Biochemist: The target is the S4 RNA-binding domain of tyrosine--tRNA ligase from Protochlamydia amoebophila.

Its sequence is: KKLIDLLVETKLQTSKSEARRLLRNGGVYINNKKIEDENHIISVECLISSRLILLAAGKKNKMIIRL

The starting minibinder is: SNYNILKNMNDKEKLKLFKKALKTLKKILKELENGKILEDIDKRIYKAVMIYIEYELGEPASGDKEEERIVGPIKPKHVKEDIKEFKKVIKELQ

Computed backbone of the complex, before any changes:
Amino acid sequence: KKLIDLLVETKLQTSKSEARRLLRNGGVYINNKKIEDENHIISVECLISSRLILLAAGKKNKMIIRL
Amino acid sequence: SNYNILKNMNDKEKLKLFKKALKTLKKILKELENGKILEDIDKRIYKAVMIYIEYELGEPASGDKEEERIVGPIKPKHVKEDIKEFKKVIKELQ
Repeated sequence: KKLIDLLVETKLQTSKSEARRLLRNGGVYINNKKIEDENHIISVECLISSRLILLAAGKKNKMIIRL
Repeated sequence: SNYNILKNMNDKEKLKLFKKALKTLKKILKELENGKILEDIDKRIYKAVMIYIEYELGEPASGDKEEERIVGPIKPKHVKEDIKEFKKVIKELQ
């Protein structure tokens, strides 16, 4: 799954265009690591305990994604 | 670990933190199994699970607290999975 799709599906971003912009500007973090690649693919290696992701988009939006 | 909190915590202090959060998760599980509809259940689960995430990451979660929430299932099965992970950490710290 693409990170931009996850950002829109979780409503952390309103559109793919806004999600790409935030990624380019260094505002997206997965598990406290900045992700700037607009084409980033969520992989099993980024899952905490095979089921959890800490996702941050900008300074105000932080959520735990439980799979 | 680059945990500022954990950098100064010994295993006994971490154990206390996880036992407290486990107690909260068990209470939530019982409430869910009894069919209770409780306000703030997602925020209570978020607070507990964030402790686990910060432990596993070895550092504090970055970002502002204003929009903190958990997305995903809030059912007995999934809270049981959270409890299982907390028990593993508690065993490691003992």

Structural biologist: All the structures and effects we discuss are computed predictions, and real binding may differ.

Biochemist: What happens with proline in place of the binder's Glu66 and tyrosine in place of Val71?

Structural biologist: Both lie in a loop. Glu66 grazes target Lys60, while Val71 rests on target Met63 and Ile65 and pairs its backbone with Ile64 and Arg66. Predicted binding is unchanged, so the starting design stays. Tyrosine keeps those contacts and reaches target Glu9 and Thr10, to no evident benefit.

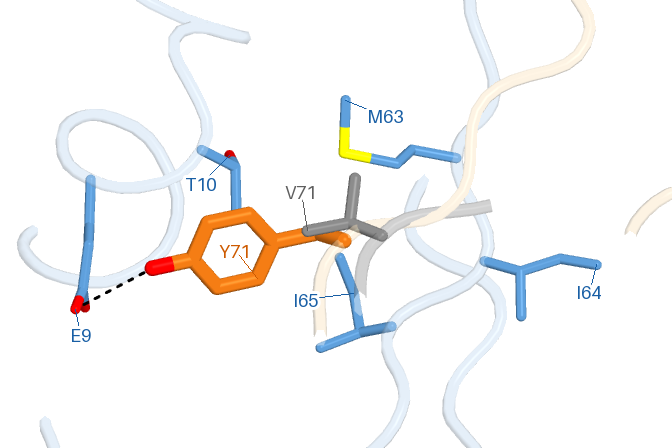
Tyrosine (orange) in place of Val71 (gray), with target Glu9, Thr10, Met63, Ile64 and Ile65 (blue). Throughout, dashed lines are the polar contacts of just the one model drawn; only those that persist from model to model count as bonds in the text.

Biochemist: And proline in place of Asp82?

Structural biologist: Asp82, in the binder's third helix, forms salt bridges with target Arg51 and Arg66. This variant comes out far behind in the prediction, with no reliable placement on the target. Proline removes the charge and may also distort the helix.

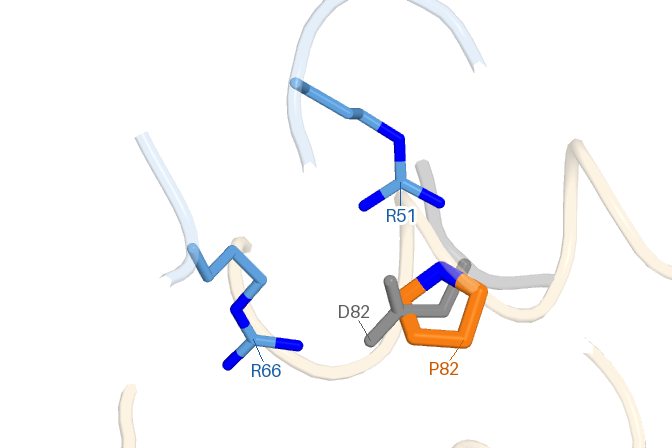
Proline in place of Asp82, overlaid on the earlier pose beside target Arg51 and Arg66.

Biochemist: What about aspartate in place of Glu67?

Structural biologist: This loop residue makes a backbone hydrogen bond with target Lys60. Predicted binding is about the same, and the mutation is left out. The bond persists, presumably because it does not depend on side-chain length.

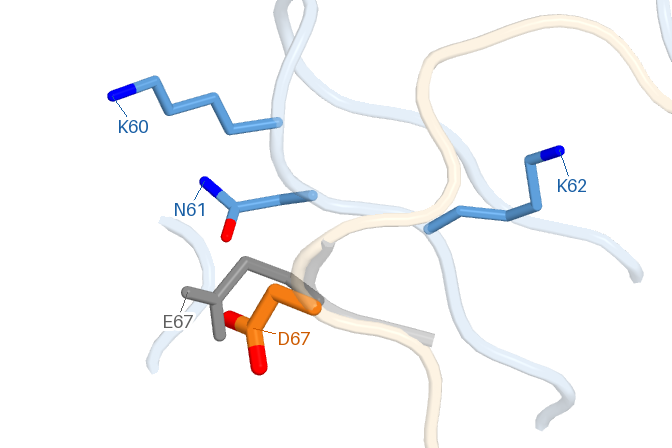
Aspartate in place of Glu67, with target Lys60, Asn61 and Lys62.

Biochemist: Tryptophan in place of Tyr52, with leucine in place of Asp82?

Structural biologist: Tyr52, in the binder's second helix, hydrogen-bonds to target Ser49 and lies against Leu52; Asp82 pairs with the target arginines. Predicted binding is greatly reduced, and no convincing complex emerges. I suspect the lost salt bridges, though tryptophan could contribute.

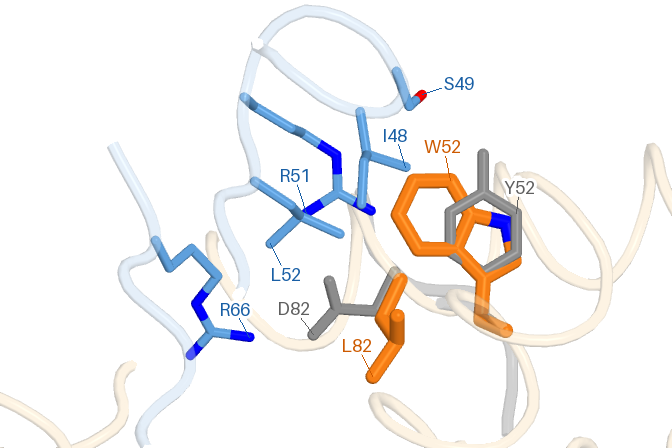
Tryptophan and leucine in place of Tyr52 and Asp82, overlaid on the earlier pose near target Ser49, Arg51, Leu52 and Arg66.

Biochemist: Suppose leucine in place of Asp82 comes with arginine in place of Val71.

Structural biologist: That alters both the salt-bridging residue and the one resting on target Met63 and Ile65. The pair is predicted to impair binding severely. The binder's position is uncertain, and the arginine's effect cannot be separated from the loss of aspartate.

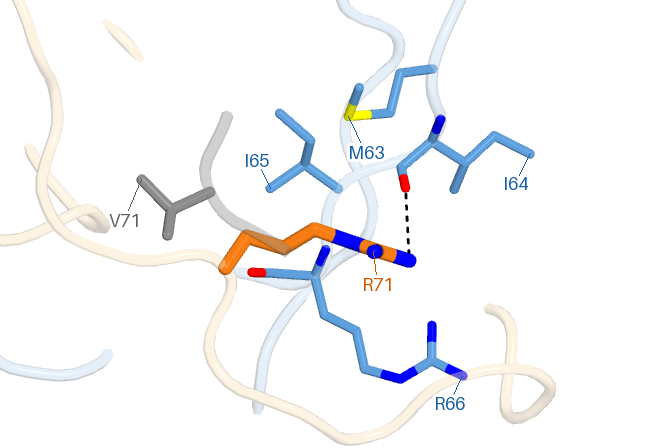
Arginine in place of Val71, with target Met63, Ile64, Ile65 and Arg66.

Biochemist: How does lysine in place of Glu85 fare?

Structural biologist: Glu85, in the third helix, hydrogen-bonds to target Ser49. The variant comes out behind in the prediction, without a dependable pose. A positive charge is probably unwelcome so close to target Arg51.

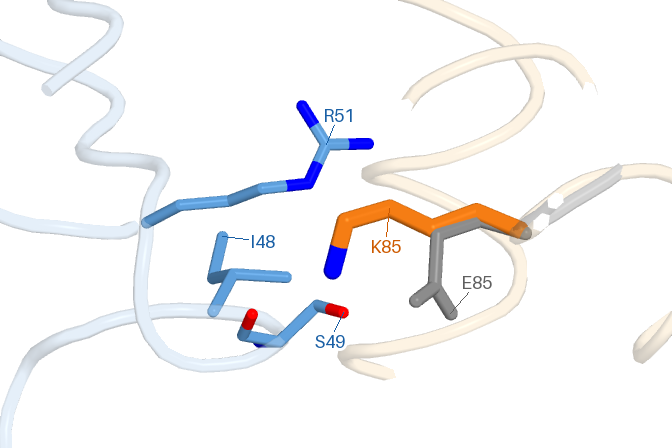
Lysine in place of Glu85, overlaid on the earlier pose near target Ile48, Ser49 and Arg51.

Biochemist: And isoleucine in place of Leu57?

Structural biologist: Leu57, in the second helix, touches target Asn31 and Ile48. Predicted binding is unchanged, so leucine stays. Isoleucine contacts target Asn32 instead, and the binder's loop gains contacts with target Leu54 and Lys62, apparently an even trade.

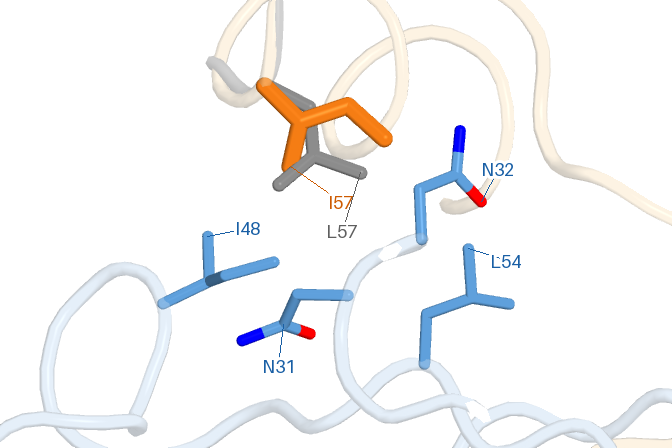
Isoleucine in place of Leu57, with target Asn31, Asn32, Ile48 and Leu54.

Biochemist: What of methionine in place of the binder's Ile53 and glutamine in place of Asp64?

Structural biologist: Ile53 reaches from the second helix to target Ile48, Leu54 and Ile64, while Asp64 in the loop pairs its backbone with target Lys59. The variant comes out level in the prediction and is set aside. Methionine spreads onto target Leu52 and Ile53, but binder Val49 loses Leu52, perhaps offsetting that gain. Glutamine's backbone pairs with target Lys60 instead.

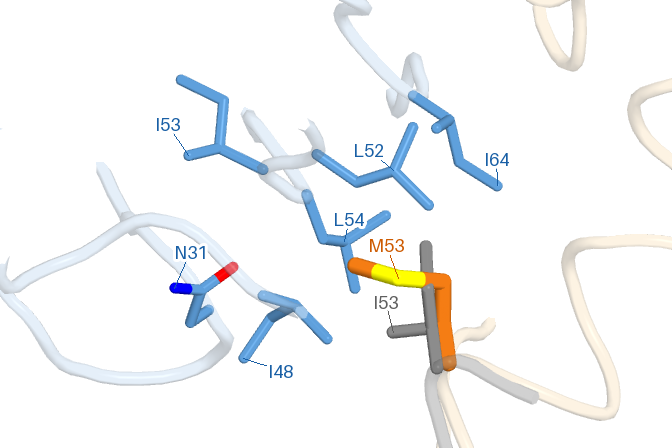
Methionine in place of binder Ile53, with target Ile48, Leu52, Ile53, Leu54 and Ile64.

Biochemist: Aspartate in place of Gly63, together with leucine in place of Asp82?

Structural biologist: Gly63 in the loop skims target Lys59 and Lys62, and Asp82 holds target Arg51 and Arg66. Predicted binding is sharply reduced, with no trustworthy pose. Every variant lacking Asp82 has fared this way, which points to the salt bridges without clearing the accompanying mutations.

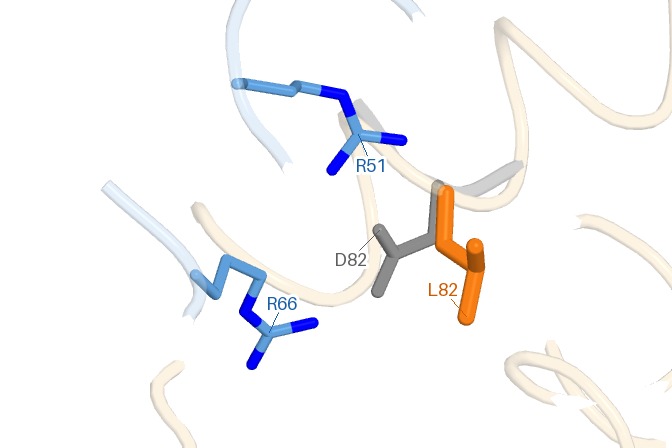
Leucine in place of Asp82, overlaid on the earlier pose beside target Arg51 and Arg66.

Biochemist: What does isoleucine in place of Val49 do?

Structural biologist: Val49, in the second helix, sits against target Leu52 and Ile64. Predicted binding is much the same, so the starting design remains the best design so far. Isoleucine touches the same residues, and its extra carbon seems to add little.

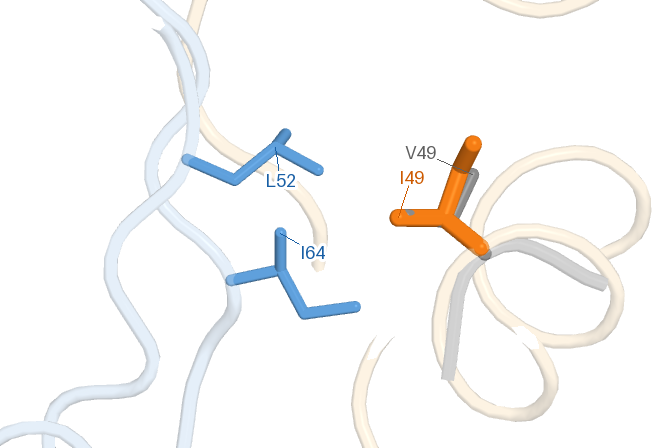
Isoleucine in place of Val49, with target Leu52 and Ile64.

Biochemist: And phenylalanine in place of Leu57, with aspartate in place of Ser62?

Structural biologist: Leu57 meets target Asn31 and Ile48. Ser62, in the loop, hydrogen-bonds to target Asn32 and Lys62 through its backbone, and to Asn32 through its hydroxyl. The pair is predicted to impair binding and leaves the pose unresolved. Either the ring's bulk or the new charge could be responsible.

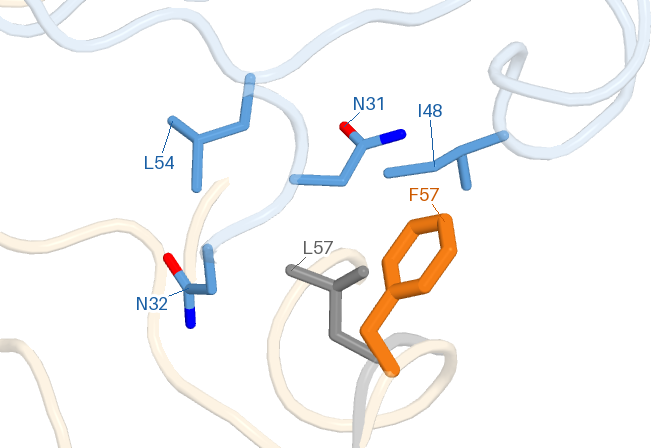
Phenylalanine in place of Leu57, overlaid on the earlier pose near target Asn31, Asn32, Ile48 and Leu54.

Biochemist: How about alanine in place of Val71?

Structural biologist: Valine lies on target Met63 and Ile65, its backbone bonded to Ile64 and Arg66. Alanine is predicted to improve binding, making this the best design so far. It keeps those contacts except the Arg66 bond. Elsewhere, binder Leu57 gains target Asn32 and Asp64 adds contacts with target Lys59 and Lys62, although binder Pro73 and Glu85 lose hydrogen bonds. A small side chain may let the loop settle differently, but since tyrosine is tolerated, simple crowding is an unlikely explanation.

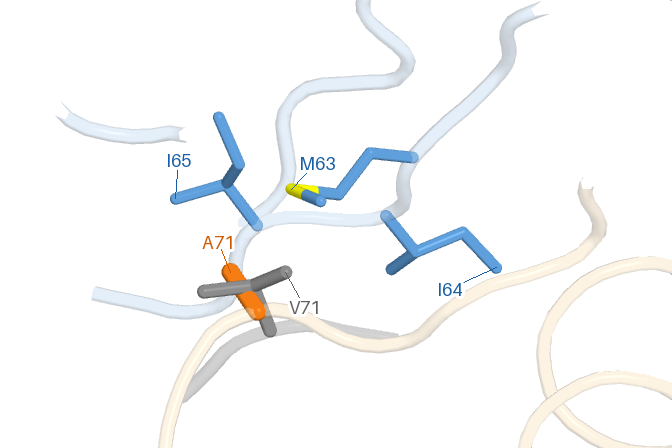
Alanine in place of Val71, with target Met63, Ile64 and Ile65.

Biochemist: With Ala71 carried forward, what about leucine in place of Asp64?

Structural biologist: Asp64 now leans on target Lys59 and makes backbone hydrogen bonds to it and Lys62. Predicted binding is reduced. Leucine loses those bonds and only brushes the lysines. This positively charged patch probably prefers a polar neighbour, which would also fit the tolerance of glutamine.

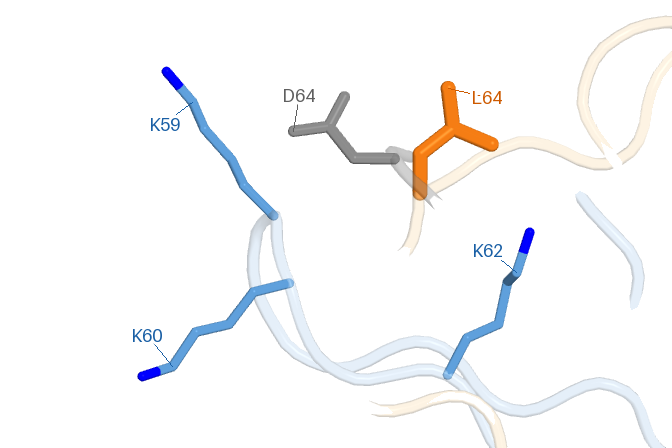
Leucine in place of Asp64, with target Lys59, Lys60 and Lys62.

Biochemist: Threonine in place of Ser62, and aspartate in place of Glu85?

Structural biologist: Ser62 bonds to target Asn32 and Lys62, while Glu85 now has only glancing contact with target Ser49 and Arg51. This variant comes out ahead in the prediction, and both mutations are kept. Threonine retains the backbone bonds and nestles against target Tyr29 and Asn32. Aspartate hydrogen-bonds to Ser49 and forms a salt bridge with Arg51, so the shorter acid may place its charge better. Either mutation could account for the gain.

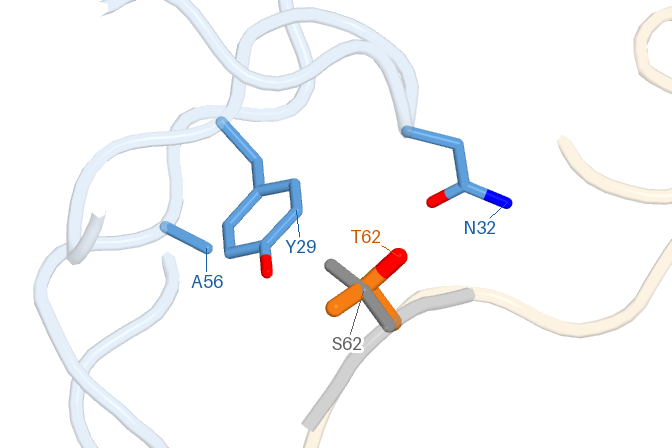
Threonine in place of Ser62, with target Tyr29, Asn32 and Ala56.

Biochemist: What happens with tyrosine in place of Ile70 and serine in place of His78?

Structural biologist: Ile70 in the loop contacts target Ile64 and Arg66, and His78 in the third helix also touches that arginine. Predicted binding is greatly reduced. Both replacements keep their partners, and tyrosine even hydrogen-bonds to Arg66. However, binder Asp82 packs less against that arginine, and Asp64 and Glu66 lose contacts with target lysines. The pair may disturb the fit around Arg66 and shift the loop.

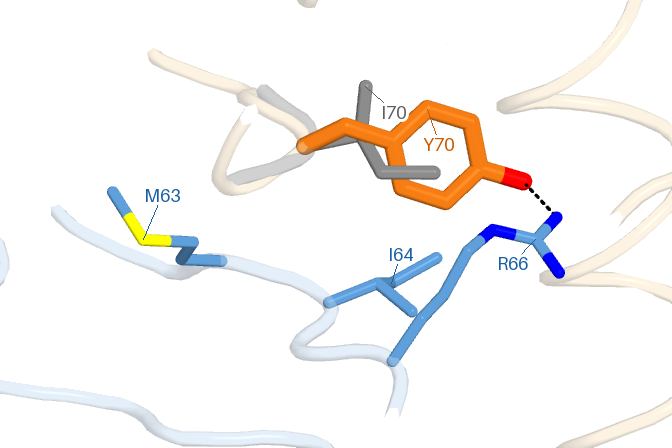
Tyrosine in place of Ile70, with target Met63, Ile64 and Arg66.

Biochemist: And leucine in place of Val49?

Structural biologist: Valine still meets target Leu52 and Ile64. The variant comes out behind in the prediction. Leucine touches the same residues, so the contacts offer little explanation. As isoleucine is tolerated, the site may prefer a side chain branched close to the backbone.

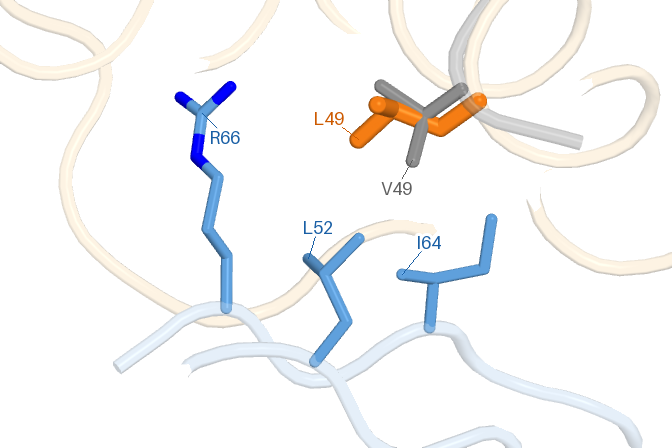
Leucine in place of Val49, with target Leu52, Ile64 and Arg66.

Biochemist: What about leucine in place of Asp64 plus asparagine in place of Glu66?

Structural biologist: Asp64 makes backbone bonds to target Lys59 and Lys62, and Glu66 lies against target Lys60. Together the mutations are predicted to impair binding. Leucine hardly reaches the lysines, and asparagine has no consistent partner. Removing acids beside this basic patch plausibly loosens the loop.

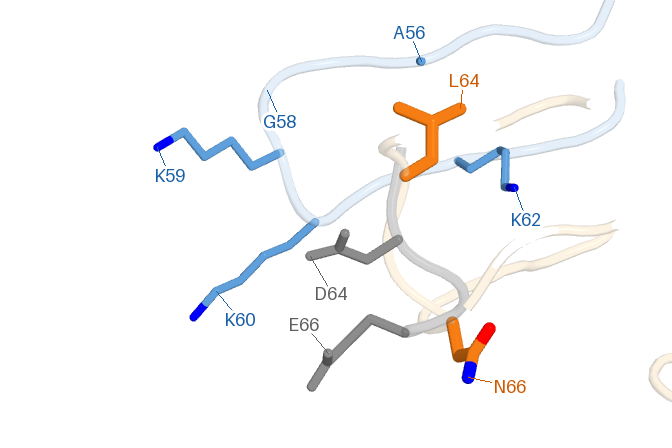
Leucine and asparagine in place of Asp64 and Glu66, with target Lys59, Lys60 and Lys62.

Biochemist: Tyrosine in place of Thr62, with serine in place of Ala71?

Structural biologist: Thr62 rests on target Tyr29 and Asn32, and Ala71 on target Met63 and Ile65. Predicted binding is improved, and both join the best design so far. Tyrosine keeps the backbone bonds and lies across target Tyr29, Ala56 and Lys59. Serine preserves alanine's contacts and adds a hydrogen bond to the backbone of target Ile64. The broader packing, the new bond or both may help.

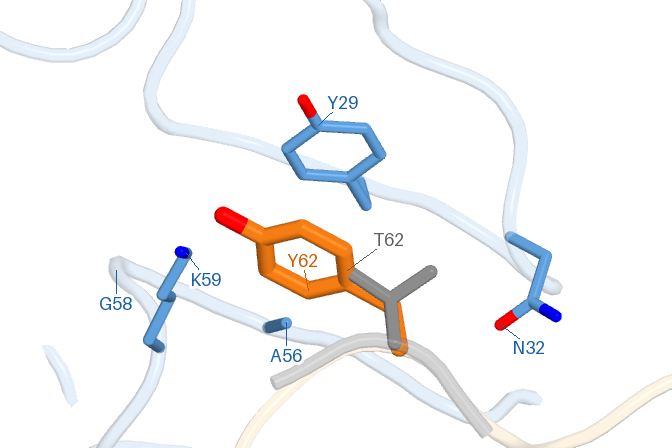
Tyrosine in place of Thr62, with target Tyr29, Asn32, Ala56 and Lys59.

Biochemist: And valine in place of the binder's Ile53, with phenylalanine in place of Tyr62?

Structural biologist: Ile53 now touches target Ile48 and Ile64, while Tyr62 covers target Tyr29, Ala56 and Lys59. This variant comes out far behind in the prediction. Valine trades Ile64 for target Leu54, phenylalanine loses Ala56, and binder Val49, Met50 and Leu57 all shed contacts. The smaller side chain may unsettle the helix's packing, but the missing hydroxyl could matter too.

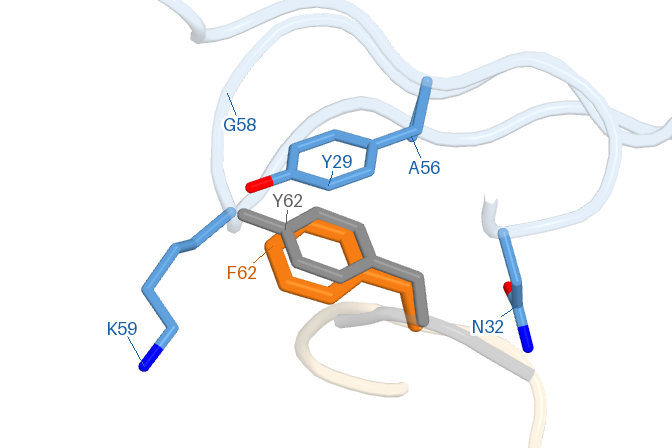
Phenylalanine in place of Tyr62, with target Tyr29, Asn32, Ala56 and Lys59.

Biochemist: Which design is best overall?

Structural biologist: The one with tyrosine in place of Ser62, serine in place of Val71 and aspartate in place of Glu85. It comes out far ahead of the start in the prediction, with a confidently modelled interface.

Its sequence is: SNYNILKNMNDKEKLKLFKKALKTLKKILKELENGKILEDIDKRIYKAVMIYIEYELGEPAYGDKEEERISGPIKPKHVKEDIKDFKKVIKELQ

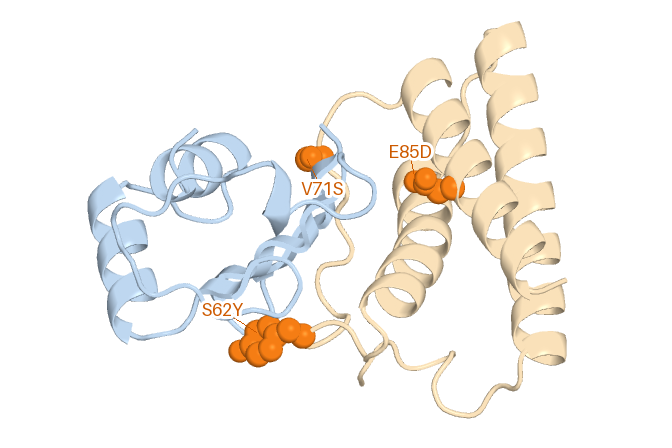
The final complex, with the target pale blue, the binder pale orange and the side chains that differ from the start as orange spheres.

Biochemist: So what does this target want from a binder?

Structural biologist: The predictions favor a hydrophobic helix face, here Tyr46, Val49, Met50, Tyr52, Ile53 and Leu57, over target Ile48, Leu52, Leu54 and Ile64. Valine or isoleucine suits position 49. They also favor acids on the next helix, with Asp82 bridging target Arg51 and Arg66, and Asp85 meeting target Ser49 and Arg51.

Between those helices, they favor a loop that hydrogen-bonds to the target's backbone. It does best with a polar residue such as aspartate at 64 beside the target's lysines, a small alanine or serine at 71, and tyrosine at 62, though that tyrosine's benefit is seen only alongside Ser71.

The predictions argue against losing Asp82, putting lysine at 85, or using leucine at 49 or 64. They also disfavor binder Phe57 with Asp62, Tyr70 with Ser78, and Val53 with Phe62, each judged only as a pair. Extra contacts alone do not ensure better predicted binding, so judge each mutation by what happens across the whole interface.